Student: The target is a bacterial carboxymuconolactone decarboxylase-like domain-containing protein, and the binder is an 88-residue helical minibinder.

Target: MRCGPPTRQSEGLPAHSSGYSSPQKGAQQTMSIFKLVEEPAASPKVQETYEKIKARYGGVIPAVYKAFANDPEYLASLNDHIVRVMAPRRIDAKTKEVIAFVVAAMNGCDFCSHAHAAGLRRFGYDDEAIAEILGTTALWSEVTRFNIGARVSWPKDVE

Starting design: NLLELIEKQLDAIYDAMEDGDKDALDDALFKLSNIVMDDKEMFEFYDDFQYDVLEMVKSGDTDLEKLQALIDELMEEIEEHMAEEAAQ

Backbone model:
């Protein structure tokens, strides 16, 4: 039993498109200022890293890695760093996902925002919870912007 | 191929739910989301499926026949969508 109407059961009409047409079928593509390095074009160094990425992501290479692959050494070092940083240690995976989502949203990264929102849903955050995260983020962005303009500083005098 | 990757993770989801292994469930859901993320309609099918599976976990619902029905429905939706795209 579901908690509300299933969205994919809107029969007879397309999904609600608020002034957007539904995308035309077969026309989905990730865009970048880089040519994305696809597996057949990958150098041996890139392919080595791609095998690690596929193992982590269920056999696929997320498009962001294909952009990084234009610098093979950067891709390899980044992949290792992601594994180390995202491993739960003192901070659990759920909290790290919230941090990643907040950073993506504040920086305006569309790809990262969608990816991390999906991760939040996997940890059980519903739309109300995700909205609460965004509201908290927006509040403290507002307050910090005000403090910058007002030149409010942390008390410090005799260091 | 894509269907083989999807089926592998759906099998892993079933096994994780049968075993009560939350870490394995988390891993398989993560991988499945990444497998379908670049296709908006498949991702929407996944999102509904993930919601239903996670509701089973929250409520302690261990009905594996219900879980299999959710898996079968997701596969049917994905296969129908892929067939529609191939016909374009």
């Amino acid at each position: 039993m579901r908690c509300g109407p299933p969205t994919r059961q809107s029969e007879g009409l397309p999904a609600h498109s608020s002034g957007y047409s539904s995308p035309q079928k077969g026309a989905q593509q990730t865009m970048s200022i880089f040519k994305l390095v696809e597996e057949p074009a990958a150098s041996p160094k890139v392919q080595e890293t791609y095998e690690k990425i596929k193992a982590r992501y269920g056999g696929v290479i997320p498009a962001v890695y294909k952009a990084f692959a234009n610098d093979p050494e950067y891709l390899a070092s980044l992949n290792d760093h992601i594994v180390r940083v995202m491993a739960p240690r003192r901070i659990d995976a759920k909290t790290k996902e919230v941090i990643a989502f907040v950073v993506a949203a504040m920086n305006g990264c569309d790809f990262c925002s969608h990816a991390h929102a999906a991760g939040l849903r996997r940890f059980g955050y519903d739309d109300e919870a995700i909205a609460e995260i965004l509201g908290t983020t927006a509040l403290w962005s507002e307050v910090t912007r005000f403090n910058i303009g007002a030149r409010v500083s942390w008390p410090k005098d005799v260091e | 191929n894509l269907l083989e990757l999807i089926e592998k993770q759906l099998d892993a989801i079933y096994d994780a739910m049968e075993d009560g292994d939350k870490d394995a469930l988390d891993d398989a859901l993560f991988k499945l989301s990444n497998i379908v993320m670049d296709d908006k309609e498949m991702f929407e099918f996944y999102d509904d499926f993930q919601y239903d599976v996670l509701e089973m976990v929250k409520s302690g619902d261990t009905d594996l026949e219900k879980l299999q029905a959710l898996i079968d429905e997701l596969m049917e939706e994905i296969e129908e969508h892929m067939a529609e795209e191939a016909a374009q």

How does it sit?

Tutor: All structures and binding outcomes here are computed, not measured. The binder's second helix lies across target residues Arg56 to Val60, Ala115 and Arg122. Its third helix reaches target Ala118, Arg122 and Arg2, and its first touches Gly59.

Student: In the binder's second helix, Phe30 rests against target Tyr57 and Arg122. What does Phe30Met do?

Tutor: It is predicted to weaken binding. No reliable pose emerges, so I can only infer that flexible methionine replaces the flat ring poorly.

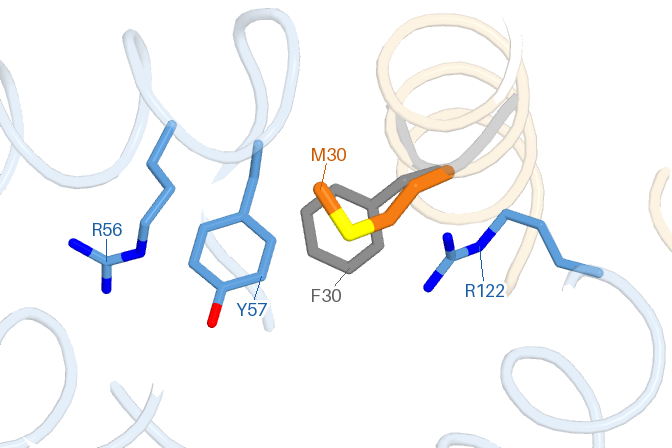
Phe30Met overlaid on the earlier pose near Arg56, Tyr57 and Arg122, with the old side chain gray, the new one orange and target residues blue. Here and below, any dashes link polar atoms that lie close in one sampled model; some don't hold up in repeat predictions, and the text doesn't count them.

Student: Next door, Lys31 lies along target Arg56, Tyr57 and Gly58. What about Lys31Gln?

Tutor: It underperforms in silico. Its placement is uncertain too, but lysine's long hydrocarbon stem may cover that patch better.

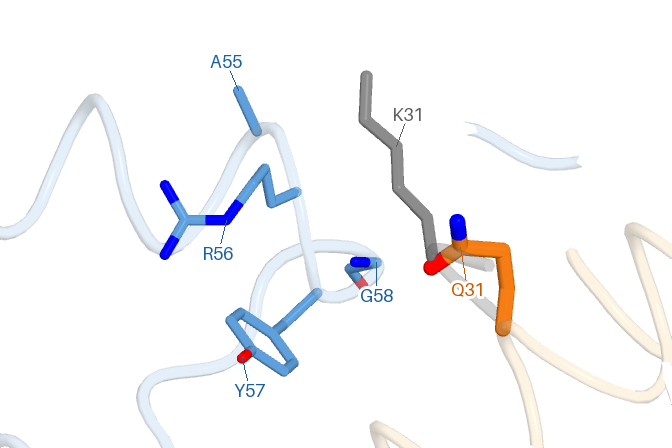
Lys31Gln beside target Ala55, Arg56, Tyr57 and Gly58.

Student: Asp48, in the third helix, has no stable target contact. How does Asp48Tyr fare?

Tutor: Predicted affinity is about the same. The pose shifts and the ring meets target Pro6, apparently adding little.

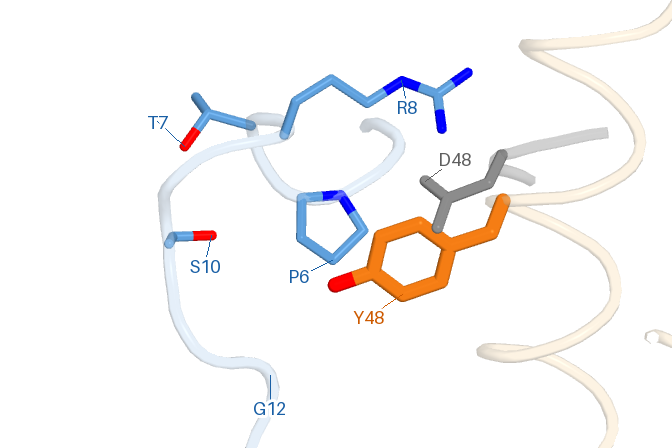
Asp48Tyr near target Pro6, Thr7 and Arg8.

Student: And Asp48Glu, keeping the charge?

Tutor: It performs comparably in silico. The binder moves, but the longer acid finds no lasting partner either. Asp48 stays.

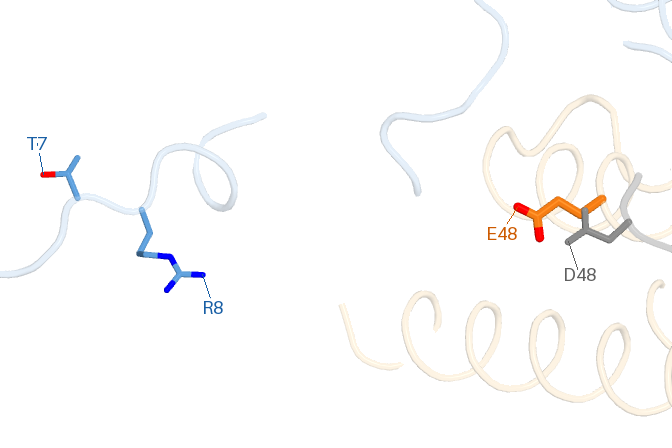
Asp48Glu near target Thr7 and Arg8.

Student: Ser33, in the second helix, has no consistent contact. What happens with Ser33Gln?

Tutor: It is predicted to strengthen binding and becomes the running best. Glutamine hydrogen-bonds to target Arg122 and the backbone of Ala115, probably because its amide reaches farther than serine's hydroxyl. As the pose adjusts, binder Met37 meets His114, Asp38 bonds to Ala63's backbone and Lys40 touches Gln28, while Phe43 leaves Ala118.

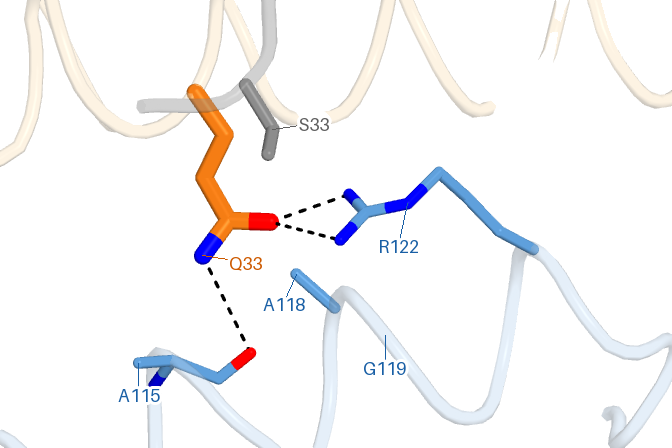
Ser33Gln among target Ala115, Ala118, Gly119 and Arg122.

Student: With Gln33 in place, Phe30 still touches target Tyr57 and Arg122. What does Phe30Met do here?

Tutor: Predicted affinity decreases. In a shifted pose, methionine keeps Arg122 but loses Tyr57, and binder Lys40 stops packing against Gln28. The ring seems better at spanning Tyr57 and Arg122.

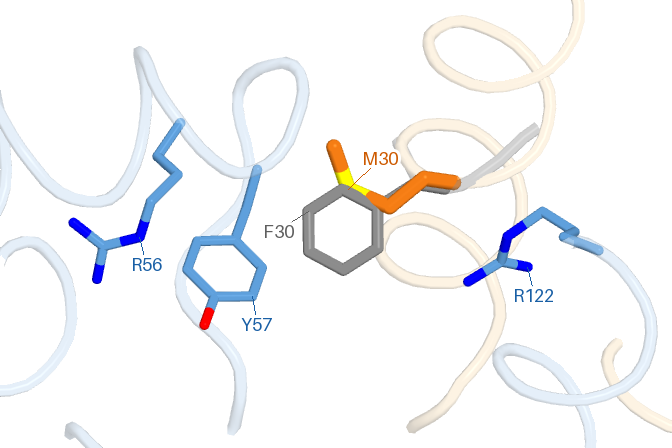
Phe30Met beside target Arg56, Tyr57 and Arg122.

Student: Asp27, in the same helix, has no regular partner on the target. What about Asp27Glu?

Tutor: Predicted binding hardly changes, and glutamate also goes unpartnered. The pose moves, giving binder Asp47 a salt bridge to Arg121 but separating Lys40 from Gln28.

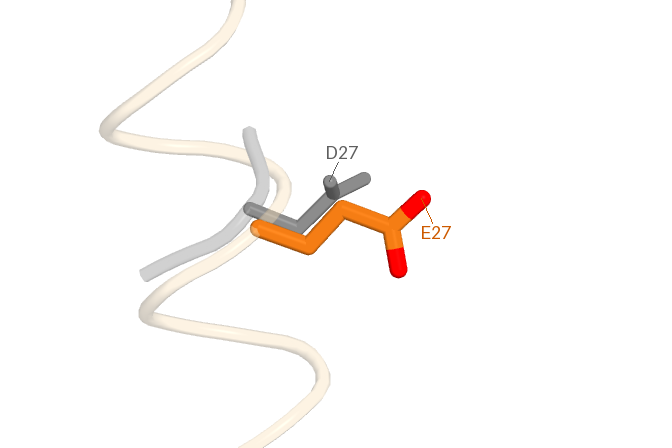
Asp27Glu, with no target residue close enough to draw.

Student: Met37 nestles against target Phe111, His114 and Ala115. How does Met37Arg do?

Tutor: It is predicted to weaken binding sharply. There is no dependable pose to inspect, but burying a charge against this largely nonpolar patch is probably costly.

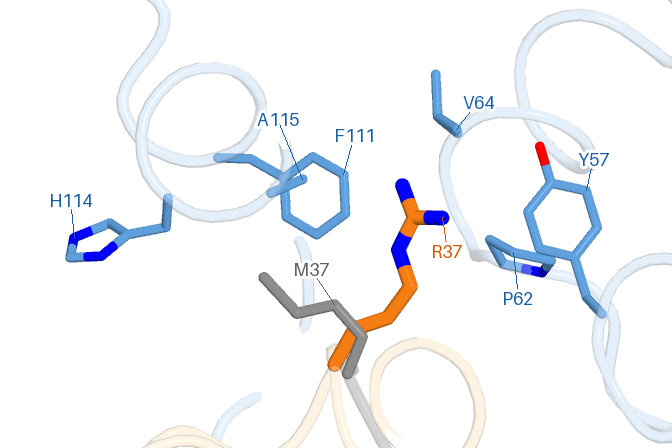
Met37Arg near target Tyr57, Pro62, Phe111, His114 and Ala115.

Student: Glu84, in the fourth helix, makes no steady contact. What if Glu84Arg reverses its charge?

Tutor: The design is about level with the running best in silico. Arginine finds no partner either, though the pose shifts and binder Lys40 loses a backbone hydrogen bond to Gln28.

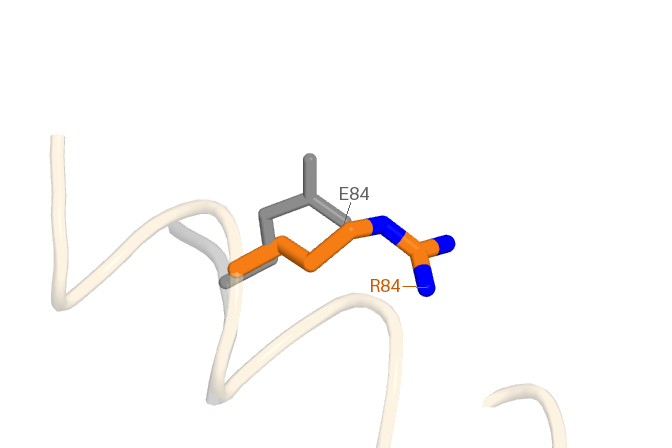
Glu84Arg, with the old binder overlaid on the new pose and no target residue within drawing range.

Student: Tyr51, in the third helix, initially touched target Arg2 but has no firm contact in the running best. What about Tyr51Arg?

Tutor: Predicted affinity increases, and the mutation is carried forward. Arginine forms a salt bridge with target Asp127 and lies against Arg121. The bridge and packing plausibly outweigh repulsion between the arginines. Binder Glu84 also pairs with target Lys25.

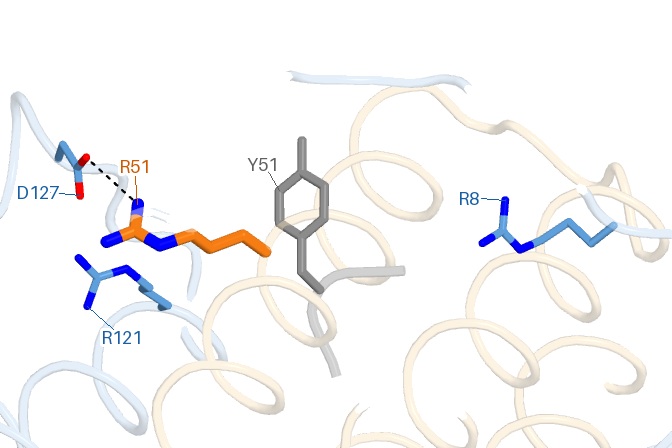
Tyr51Arg near target Arg8, Arg121 and Asp127.

Student: What does Phe30Asn do, putting a small amide where the ring meets target Tyr57 and Arg122?

Tutor: It underperforms the running best in silico. Asparagine touches and hydrogen-bonds to Arg122, but both it and binder Lys31 lose Tyr57. As with methionine, holding Arg122 alone seems insufficient.

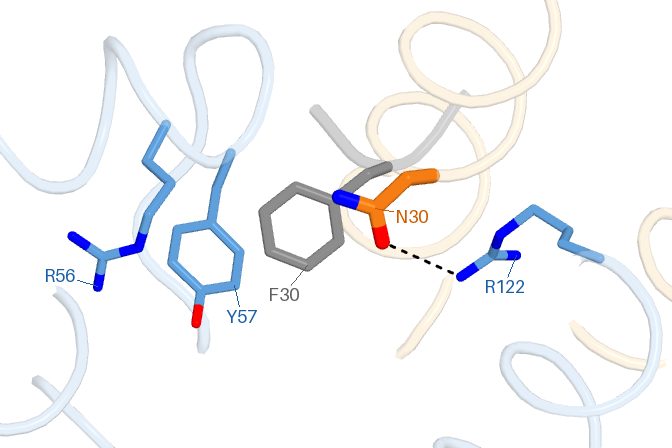
Phe30Asn beside target Arg56, Tyr57 and Arg122.

Student: Glu85, in the fourth helix, leans on target Lys25. And Glu85Ala?

Tutor: Predicted affinity holds about steady. The pose shifts and the contact disappears, suggesting it contributes little.

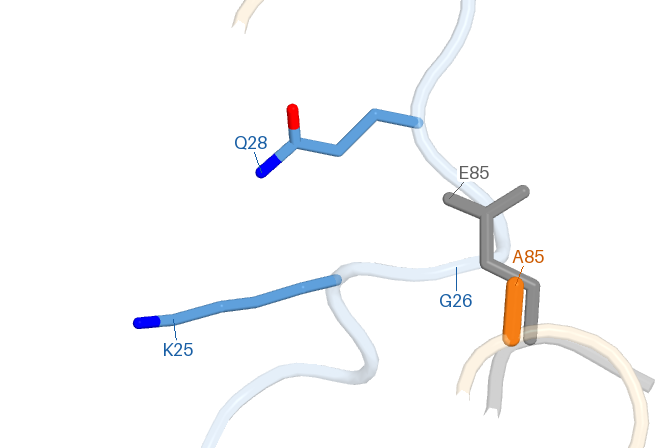
Glu85Ala near target Lys25, Gly26 and Gln28.

Student: In that helix, Glu76 just grazes target Arg8. How does Glu76Asp compare?

Tutor: It is essentially a tie in silico. The binder moves, the shorter acid misses Arg8, and binder Glu84 loses Lys25. Both contacts look dispensable.

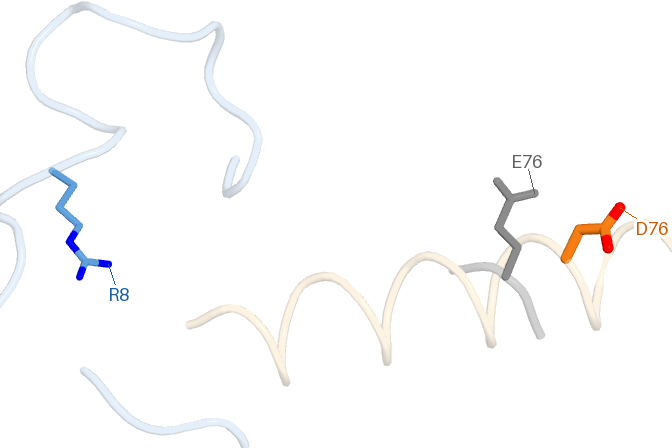
Glu76Asp near target Arg8.

Student: Gln33 hydrogen-bonds to target Arg122 and Ala115's backbone. What comes of Gln33Val?

Tutor: Predicted affinity decreases steeply. Valine's side chain cannot hydrogen-bond and only brushes Ala118. In the altered pose, binder Phe30 gains Arg56, but Tyr46 and Gln50 lose their hydrogen bonds to Arg122. Glutamine likely supports a whole polar network, which neither serine nor valine can do as well.

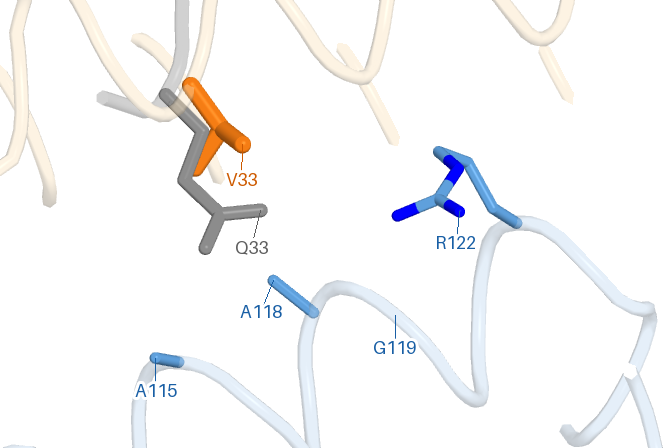
Gln33Val among target Ala115, Ala118, Gly119 and Arg122.

Student: Glu44, in the third helix, has no persistent contact. What about Glu44Asp?

Tutor: Predicted binding is much the same. Aspartate stays unengaged, while the pose shifts and binder Glu84 parts from Lys25.

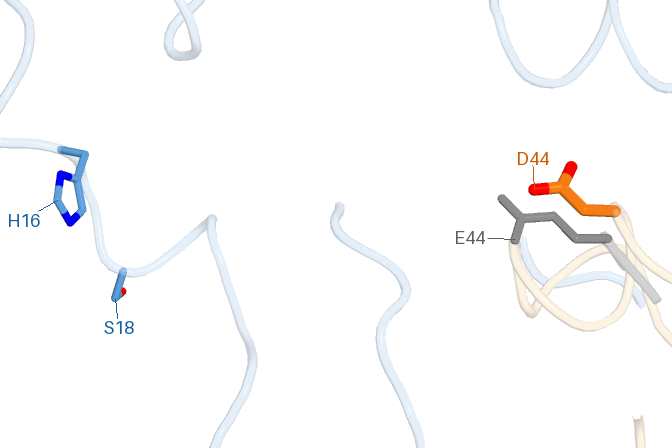
Glu44Asp near target His16 and Ser18.

Student: Ala69, in the fourth helix, also lacks a stable contact. And Ala69Ser?

Tutor: There is little difference in silico. The hydroxyl finds no target partner, and binder Glu84 again releases Lys25. The running best stands.

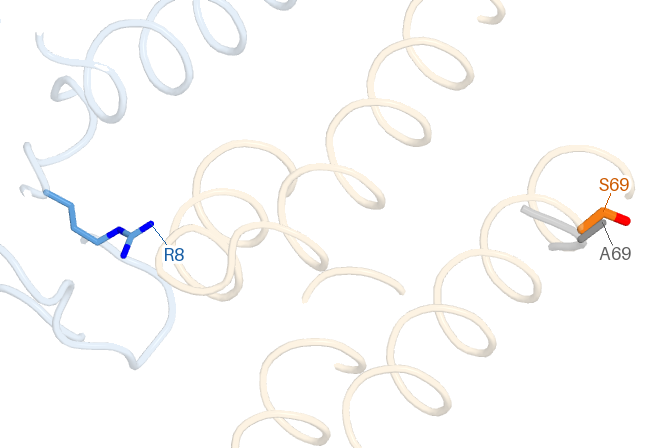
Ala69Ser near target Arg8.

Student: Asn34, in the second helix, sits against target Tyr57. What does Asn34Tyr do?

Tutor: It outperforms the running best in silico and replaces it. Tyrosine keeps Tyr57 and reaches Pro62 and Phe111, probably covering nonpolar surface that asparagine leaves open. Binder Asp26 regains the salt bridge to Arg122 that it had at the start, while Glu84 loses Lys25.

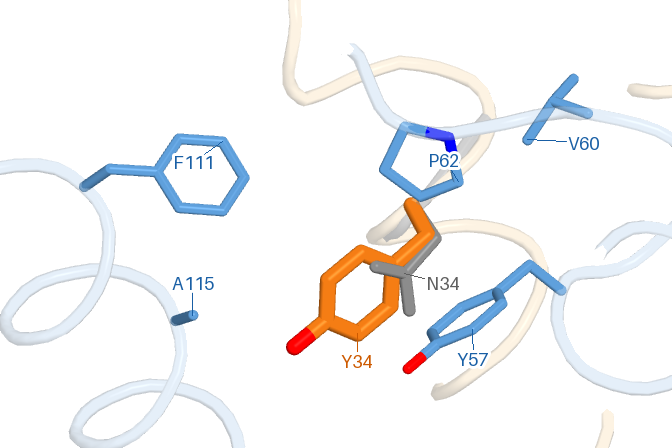
Asn34Tyr among target Tyr57, Val60, Pro62, Phe111 and Ala115.

Student: Which design is best overall?

Tutor: The one combining Ser33Gln, Tyr51Arg and Asn34Tyr. Its predicted affinity is far above the starting design's, and its interface is confidently modelled.

Final design: NLLELIEKQLDAIYDAMEDGDKDALDDALFKLQYIVMDDKEMFEFYDDFQRDVLEMVKSGDTDLEKLQALIDELMEEIEEHMAEEAAQ

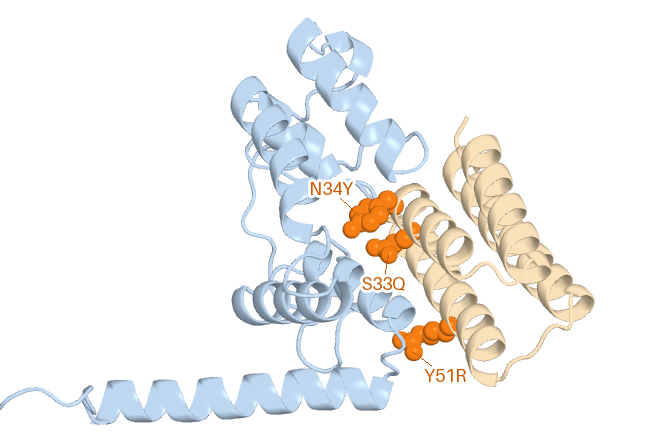
The final complex, with the target pale blue, the binder pale orange and side chains that differ from the start as orange spheres.

Student: So what does this target want from a binder?

Tutor: The predictions favor nonpolar packing beside a polar network, both supplied mainly by the second and third helices. For packing, they favor an aromatic ring at binder position 30 spanning target Tyr57 and Arg122, lysine at 31 along Tyr57 and Gly58, tyrosine at 34 against Tyr57, Pro62 and Phe111, and methionine at 37 against Phe111, His114 and Ala115.

On the polar side, they favor glutamine at 33, linking Ala115's backbone to Arg122, and arginine at 51, reaching Asp127. Binder Asp26, Tyr46 and Gln50 also engage Arg122, and Asp47 pairs with Arg121, though no mutation tests those directly.

They argue against losing the ring at 30, putting glutamine at 31, using a short side chain at 33 or placing a positive charge at 37. The mutations at 27, 44, 48 and along the fourth helix barely change predicted binding, so contacts with the target's outlying Pro6, Arg8 and Lys25 seem to offer little.